Client: The target is a DUF47 family protein from Euryarchaeota, and the binder is a nanobody. Both are numbered sequentially along the chains shown.
Target sequence: MRCTICMVTASAVLEFLGKLVPGYDYRSKMSRLNTDRSVREKLVRELRKSATNLKEVSDLAYRDGRREVVDHIKDVLKGIDLFTVEIEGAPFGQSPLLKTDNVSDDDIDHMIEFDRQLALSLEIITKTSELVYEHVLKGETSDIVMQVRKVKKELDLMKNTFSDRLDYFMKR
Starting binder sequence: QVQLVESGGGLVQVGGSLRLSCVVSGSTSRIRSMGWYRQAPGKRREMVADILNDIIFEYAGSVKGRFTISRDNAKKTSYLQMNNVKPEDTGVYYCRLFGSRLYWGQGTQVTVSS

Backbone model:
Amino acid sequence: MRCTICMVTASAVLEFLGKLVPGYDYRSKMSRLNTDRSVREKLVRELRKSATNLKEVSDLAYRDGRREVVDHIKDVLKGIDLFTVEIEGAPFGQSPLLKTDNVSDDDIDHMIEFDRQLALSLEIITKTSELVYEHVLKGETSDIVMQVRKVKKELDLMKNTFSDRLDYFMKR
Amino acid sequence: QVQLVESGGGLVQVGGSLRLSCVVSGSTSRIRSMGWYRQAPGKRREMVADILNDIIFEYAGSVKGRFTISRDNAKKTSYLQMNNVKPEDTGVYYCRLFGSRLYWGQGTQVTVSS
């Protein structure tokens, strides 16, 4: 098994890719399609986990009369729903870059860098959503709206990164 | 059109220090990562240090504790401080930027002599 991301100075982002997408490898033609599929599946799965946490926060905020919190969470949940549909509906298996026998080191670097960016955004969304959930459970009221806005901002950045990634994979 | 210009390369004695700079010019939307790669003759280009979204700092194991990457967003500049250099640090050092695409600089030669 080849590891395309093997660093002594581990980051949570790179460890995330290596642990949660087994066989992560864009160098081998056989592995490139599987890696792309696995990355996409991982994105959807983790976003849905965050949506579950945020939906519970919304329910609790609704019971407490926190209409502003509920409204902001609804925006995020709608964004997650739309983005997960976008990921699942994006062209798969049609990429010339994933099917070629001759992939450059630059192409591999691009594919990995897009995934690093998506993984970072996903980690930020996940951790911020967990923080919001914990604060609401403790009855903590400050900065919840700000934290939910942070999730929305990061989701929008993640959407742009995925769009750029798809464009790159489909060039030719 | 984005351009990356490295400077600060040259000859340095074993155990010495050198500071590389990379200035970004041209229009780019958002810099998502910025880092330094190097290539020795006959070898593949390898990551030396990288800053991911100003949050995650990564280093190759061979340079950890000796090299430090930093970034000045106001000047659109990345720095690589190279301390206690070794002969194996010799090579061409390339600045790398990721926004919507990867961009590479032209490279700057670093030669470590005894």
Nobody has measured binding here; the structures and the effects of each swap all come from a structure prediction model. Trial 1 is R32M/R101P, which changes Arg32 in CDR1 and Arg101 in CDR3 of the starting design, which serves as the parent. Is the pair beneficial, detrimental or neutral?

Consultant: Detrimental, by a large predicted margin, so the parent stays. In the parent, the binder's Arg32 packs on the target's Gln117 and Thr161, hydrogen-bonds to Thr161 and forms a salt bridge with Asp164. Its backbone also hydrogen-bonds to Gln117. Arg101 packs on the target's Tyr168. The variant's modelled pose is too uncertain to read new contacts from. A likely factor is that Met32 has no charge to offer Asp164, but the two swaps aren't separated.

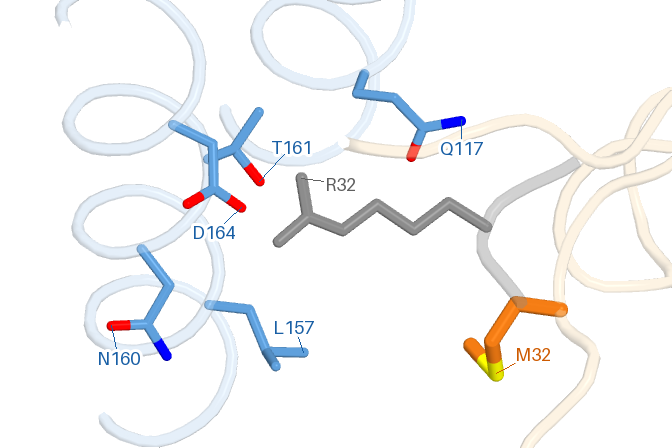
R32M laid onto the earlier design's pose, old side chain gray and new one orange, with target residues Gln117, Leu157, Asn160, Thr161 and Asp164 in blue. Here and below, any dashes link polar atoms that lie close in one sampled model; the text goes by what most predictions agree on, which may be fewer bonds.

Client: Trial 2 is R32G/L52E on the same parent. Leu52 is in CDR2. If we introduce both, should we expect the binder to improve?

Consultant: No, expect a steep decline; the parent is unchanged. Arg32 has the contacts just described, and the binder's Leu52 packs on the target's Val13 and Leu120. Again the model gives no trustworthy pose for the variant. Gly32 has no side chain to reach Asp164, and Glu52 would put a charge where a greasy residue meets greasy neighbours. Either could plausibly do the damage, and the trial can't say which.

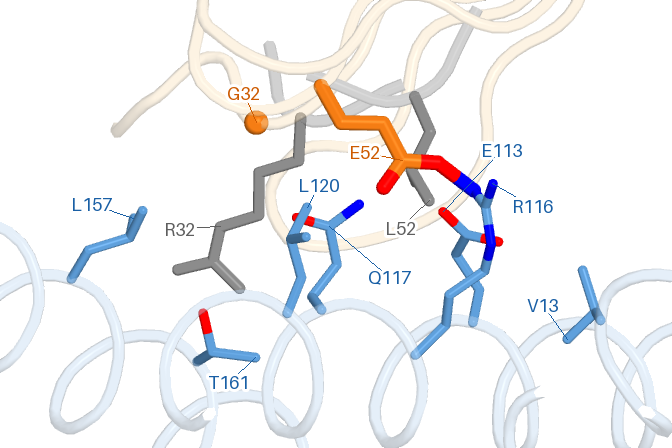
L52E and R32G, with target residues Val13, Glu113, Arg116, Gln117, Leu120, Leu157 and Thr161.

Client: Trial 3 is a single swap, N53W, in CDR2. Is predicted binding stronger or weaker?

Consultant: Weaker, and by a lot, so Asn53 remains. In the parent this small polar residue packs on the target's Leu120. With Trp53 the modelled complex is no longer reliable enough to describe. Because the swap is alone, the predicted loss belongs to it. My inference is that so bulky an aromatic ring is hard to accommodate here.

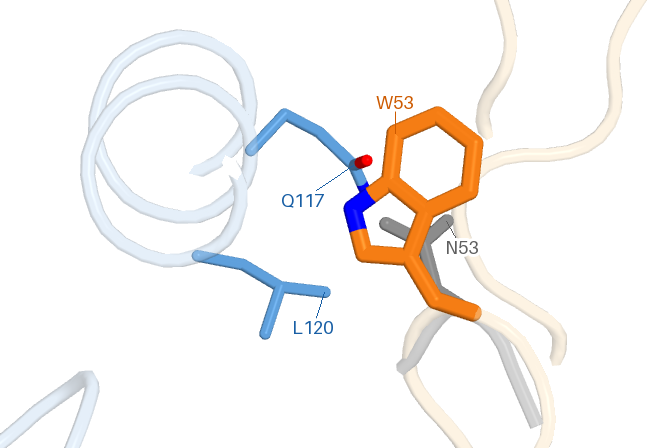
N53W laid onto the earlier design's pose, with target residues Gln117 and Leu120.

Client: Trial 4 is N53M/S100T, again on the starting design. Ser100 is in CDR3. Is this one worth pursuing for binding?

Consultant: No, it is predicted to bind worse, though the drop is smaller than in the earlier trials. Nothing carries forward. Met53 still packs on the target's Leu120, as Asn53 does. Ser100 sits at the edge of contact with Phe114 and Asp164, and Thr100 is much the same, with His110 now also nearby. These contacts don't explain the decline, and neither swap can be blamed separately.

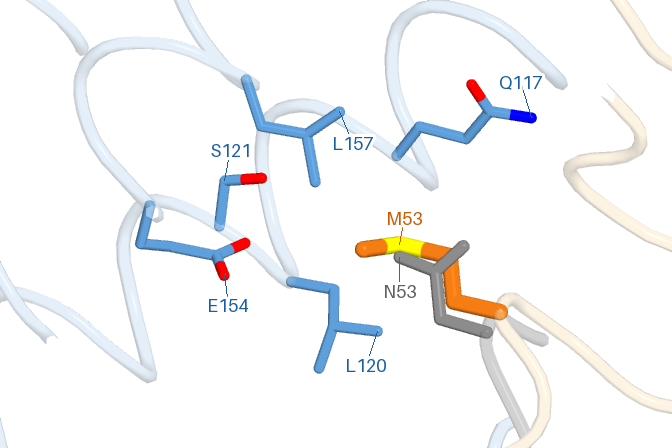
N53M, with target residues Gln117, Leu120, Ser121, Glu154 and Leu157.

Client: Trial 5 is E58M/L102I, one swap in CDR2 and one in CDR3. Does the pair strengthen how the binder holds onto the target?

Consultant: Yes, predicted binding is plainly stronger, and both swaps join the parent. Glu58 forms a salt bridge with the target's Arg116, which Met58 gives up for slight contact with Val8 and Arg116. Leu102 packs on Asp109 and His110; Ile102 keeps both and adds Glu113. The backbone hydrogen bond from residue 102 to His110 survives. The added packing may help, but the whole pose also shifts, so the gain can't be assigned to one swap.

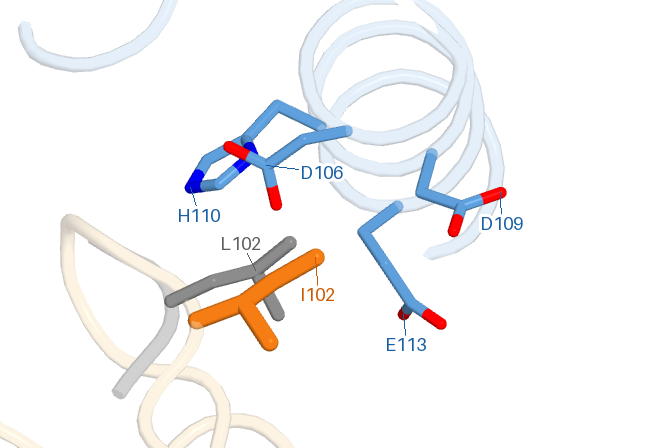
L102I, with target residues Asp106, Asp109, His110 and Glu113.

Client: On that new parent, trial 6 is I31V/S100K, in CDR1 and CDR3. Would the complex be more or less stable?

Consultant: More stable, by a plain predicted margin, and both swaps carry forward. Position 31 has no steady contact with the target as either Ile or Val. At position 100, Ser only grazes His110, Phe114 and Asp164, while Lys packs on Asp164. A positive side chain beside an acidic one is a reasonable explanation for the gain, though I31V isn't tested separately.

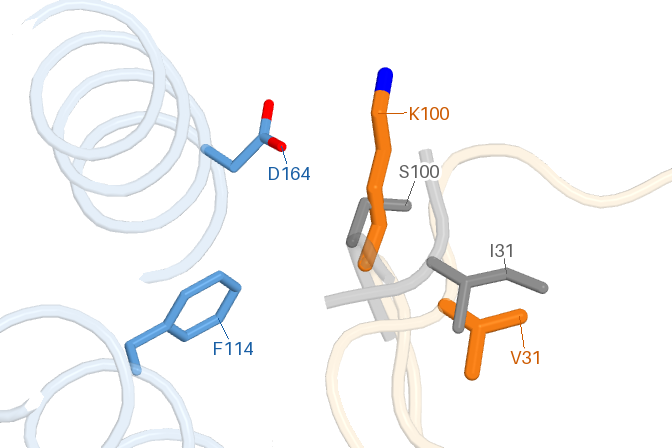
S100K and I31V, with target residues Phe114 and Asp164.

Client: Trial 7 returns to position 53 with N53R alone. Beneficial, detrimental or neutral?

Consultant: Beneficial, with a plain predicted gain, so Arg53 enters the parent. In the current pose, Asn53 hydrogen-bonds to the target's Gln117 and packs on Leu120. Arg53 packs on both, hydrogen-bonds to Ser121 and forms a salt bridge with Glu154. Nearby, the binder's Ser33 gains a hydrogen bond to Glu113 and Ile55 packs on Leu120, while Arg32 loses its hydrogen bond to Thr161. The likely reason for the gain is that Arg is long and positively charged, which lets it pair with Glu154.

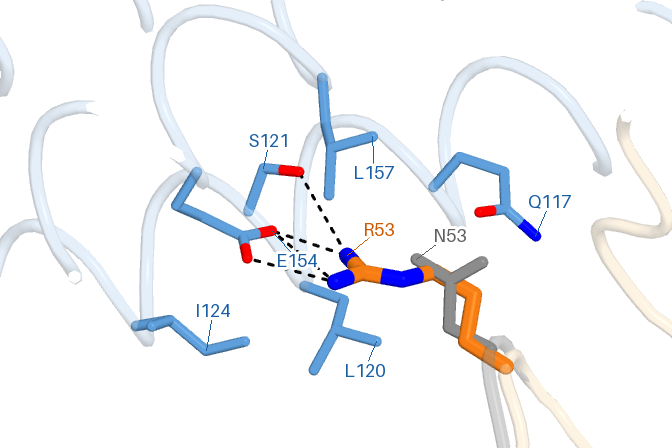
N53R, with target residues Gln117, Leu120, Ser121, Ile124, Glu154 and Leu157.

Client: Trial 8 is R53P, alone on the updated parent. Should we expect improvement?

Consultant: No, expect a large decline; Arg53 stays. Pro53 makes no steady contact with the target, so the packing on Gln117 and Leu120, the hydrogen bond to Ser121 and the salt bridge with Glu154 all go. Ser33 and Ile55 also lose their contacts with Glu113 and Leu120. Arg32 regains its hydrogen bond to Thr161 but loses the backbone one to Gln117. Pro is short and uncharged, so it probably can't replace what Arg does here.

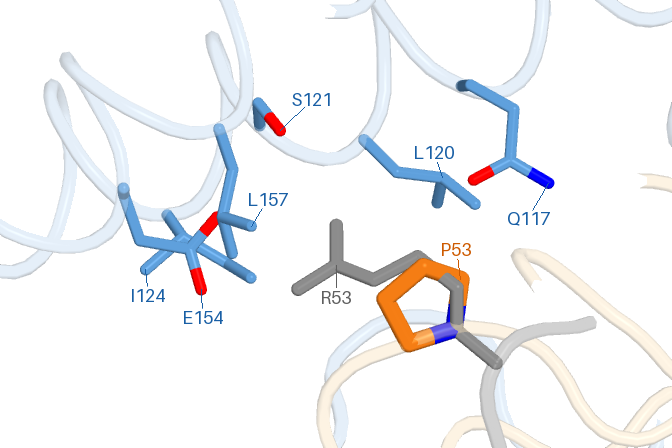
R53P, with target residues Gln117, Leu120, Ser121, Ile124, Glu154 and Leu157.

Client: Trial 9 is L52V/R101F. Is the variant's binding stronger or weaker?

Consultant: Weaker, to a plain degree in the prediction, and the parent stands. The direct replacements look acceptable: Val52 still packs on the target's Leu120, and Phe101 packs on His110 as well as Tyr168. The changes lie elsewhere. Arg53 stops packing on Gln117 and Leu120, though it gains a hydrogen bond to Gln117, and Arg32 loses its backbone hydrogen bond to that residue. The smaller Val may support this region less well, but that is tentative with two swaps together.

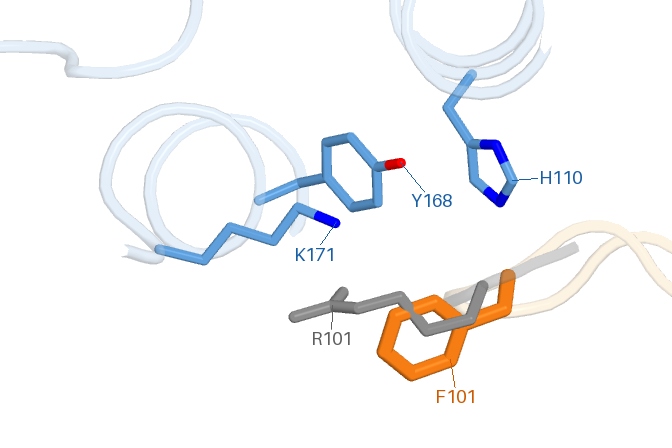
R101F, with target residues His110, Tyr168 and Lys171.

Client: Trial 10 is F98W/R101Q, both in CDR3. Worth pursuing for binding?

Consultant: No, it is predicted to bind far worse, and neither swap is kept. Phe98 packs on the target's Glu113 and Phe114; Trp98 packs on those plus His110 and Gln117. Gln101, however, loses Arg101's packing on Tyr168 and only brushes His110. Arg32 also loses its salt bridge with Asp164 and its packing on Thr161 and Asp164. A larger ring may push neighbouring parts out of place, so more contact at one position needn't mean a better complex. The pair leaves that unproven.

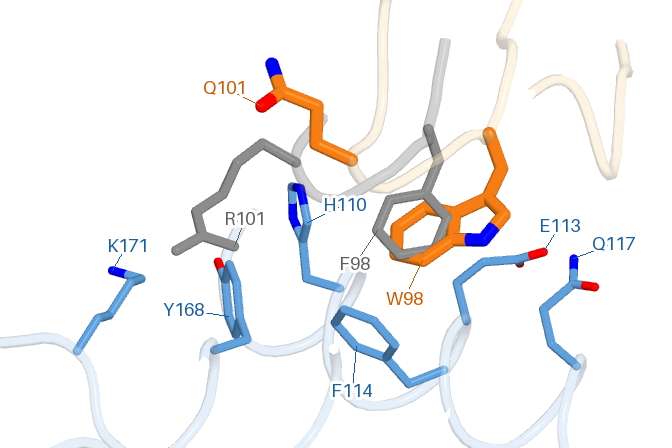
F98W and R101Q, with target residues His110, Glu113, Phe114, Gln117, Tyr168 and Lys171.

Client: Trial 11 is R30H alone, in CDR1. Does it strengthen the binder's hold?

Consultant: No, predicted binding stays roughly where it was, and the parent keeps Arg30. That residue forms a salt bridge with the target's Asp164, whereas His30 has no steady contact. The parent's Arg32 and Lys100 also sit against Asp164, so the positive charge at position 30 may simply be redundant.

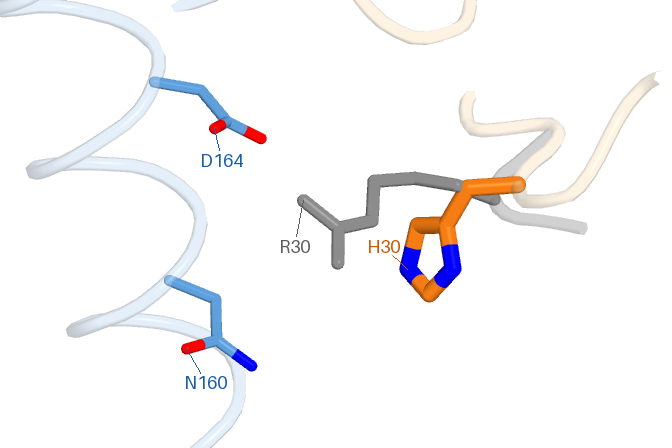
R30H, with target residues Asn160 and Asp164.

Client: Trial 12 is R96N/F98V in CDR3. Is the complex more or less stable?

Consultant: Much less stable, according to the model, so the parent is unchanged. Arg96 packs on and forms a salt bridge with the target's Glu113, despite lying near the like-charged Arg116. Asn96 has no steady contact. Val98 still packs on Glu113 but loses Phe114. The pose shifts too, with the binder's Ile55 leaving Leu120 for Ile5. Losing the charge pairing with Glu113 and losing an aromatic ring are both plausible causes, and they can't be separated here.

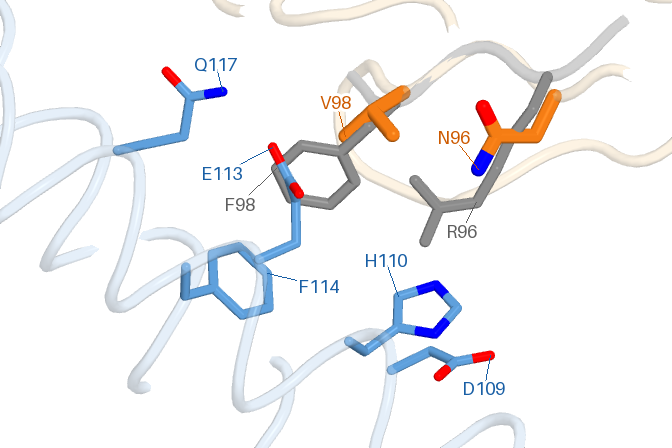
F98V and R96N, with target residues Asp109, His110, Glu113, Phe114 and Gln117.

Client: Trial 13 is R30P/R101D. Beneficial, detrimental or neutral?

Consultant: Neutral; the predicted effect is about nil, and neither swap is adopted. Pro30 loses the salt bridge with the target's Asp164 and keeps only marginal contact. Asp101 gives up Arg101's packing on Tyr168 but packs on His110 and hydrogen-bonds to it. That new polar contact may offset what is lost, though the two swaps could also be hiding opposite effects.

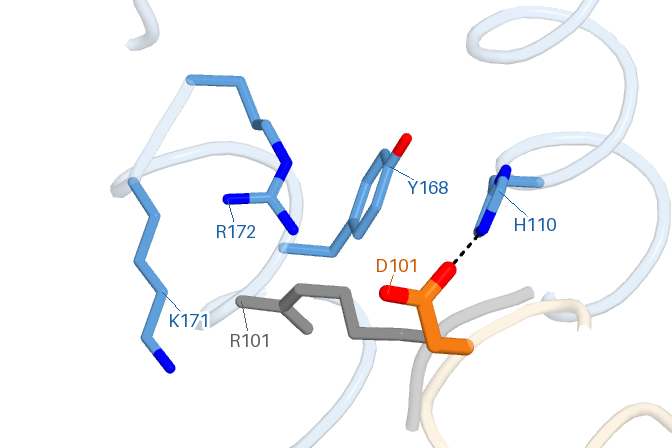
R101D, with target residues His110, Tyr168, Lys171 and Arg172.

Client: Trial 14 is R53W, a single swap on the parent. Should we expect the binder to improve?

Consultant: No, expect a large decline, and Arg53 remains. Trp53 hydrogen-bonds to the target's Gln117 and packs on Leu157, but the contacts with Leu120 and Ser121 and the salt bridge with Glu154 are gone. Ile55 also leaves Leu120, and Arg32 trades its backbone hydrogen bond to Gln117 for side-chain bonds to Asn160 and Thr161. Trp is large but uncharged, so it probably can't make up for the lost pairing with Glu154.

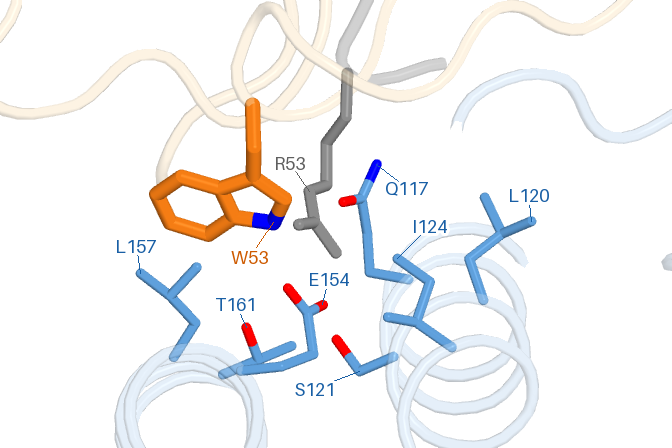
R53W, with target residues Gln117, Leu120, Ser121, Ile124, Glu154, Leu157 and Thr161.

Client: Trial 15 is R53L/F57N, both in CDR2. Stronger or weaker?

Consultant: Weaker, by a plain predicted margin, so the parent stays as it is. Leu53 only skims the target's Ser121, Ile124 and Glu154, without Arg53's packing, hydrogen bond or salt bridge. Phe57 has just a slight contact with Val8, and Asn57 has none. The pose moves as well, and Ile55 loses Leu120. The missing charge at position 53 is the likelier cause, but F57N comes with it.

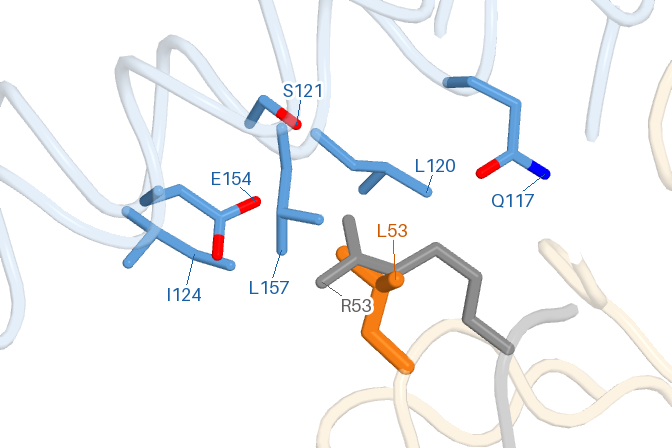
R53L, with target residues Gln117, Leu120, Ser121, Ile124, Glu154 and Leu157.

Client: Which design stands best overall, and what does it contain?

Consultant: The parent set in trial 7. It carries I31V, N53R, E58M, S100K and L102I, and is predicted to bind far better than the starting design.
Final binder sequence: QVQLVESGGGLVQVGGSLRLSCVVSGSTSRVRSMGWYRQAPGKRREMVADILRDIIFMYAGSVKGRFTISRDNAKKTSYLQMNNVKPEDTGVYYCRLFGKRIYWGQGTQVTVSS

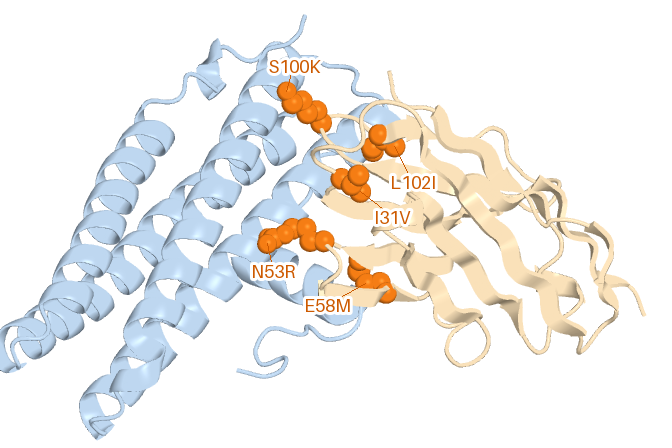
The whole final complex, with the target pale blue, the binder pale orange and the side chains that differ from the start shown as orange spheres.

Client: What does this target want from a binder?

Consultant: The predictions favor positive side chains facing its acidic residues, with greasy and aromatic ones between them. Position 53 has the clearest evidence: Arg, which reaches Glu154, beats Asn, while Trp and Pro alone are much worse. Met and Leu also lose there, though each comes with a second swap.

Keep Arg32 for Asp164 and Arg96 for Glu113, and keep Phe98 against Glu113 and Phe114. Replacements at all three do badly, but always in pairs. Leu52 suits greasy Leu120; Glu and Val there both belong to losing pairs. Lys100 beside Asp164 and Ile102 against Asp109, His110 and Glu113 come from improving pairs, so they are sensible but not isolated choices.

Position 30 is forgiving: His alone changes little. Position 101 is less clear, since Asp appears in a neutral pair but Pro, Phe and Gln in losing ones. Above all, avoid giving up the charge at position 53, and don't assume that a bigger side chain or a longer list of contacts will improve predicted binding.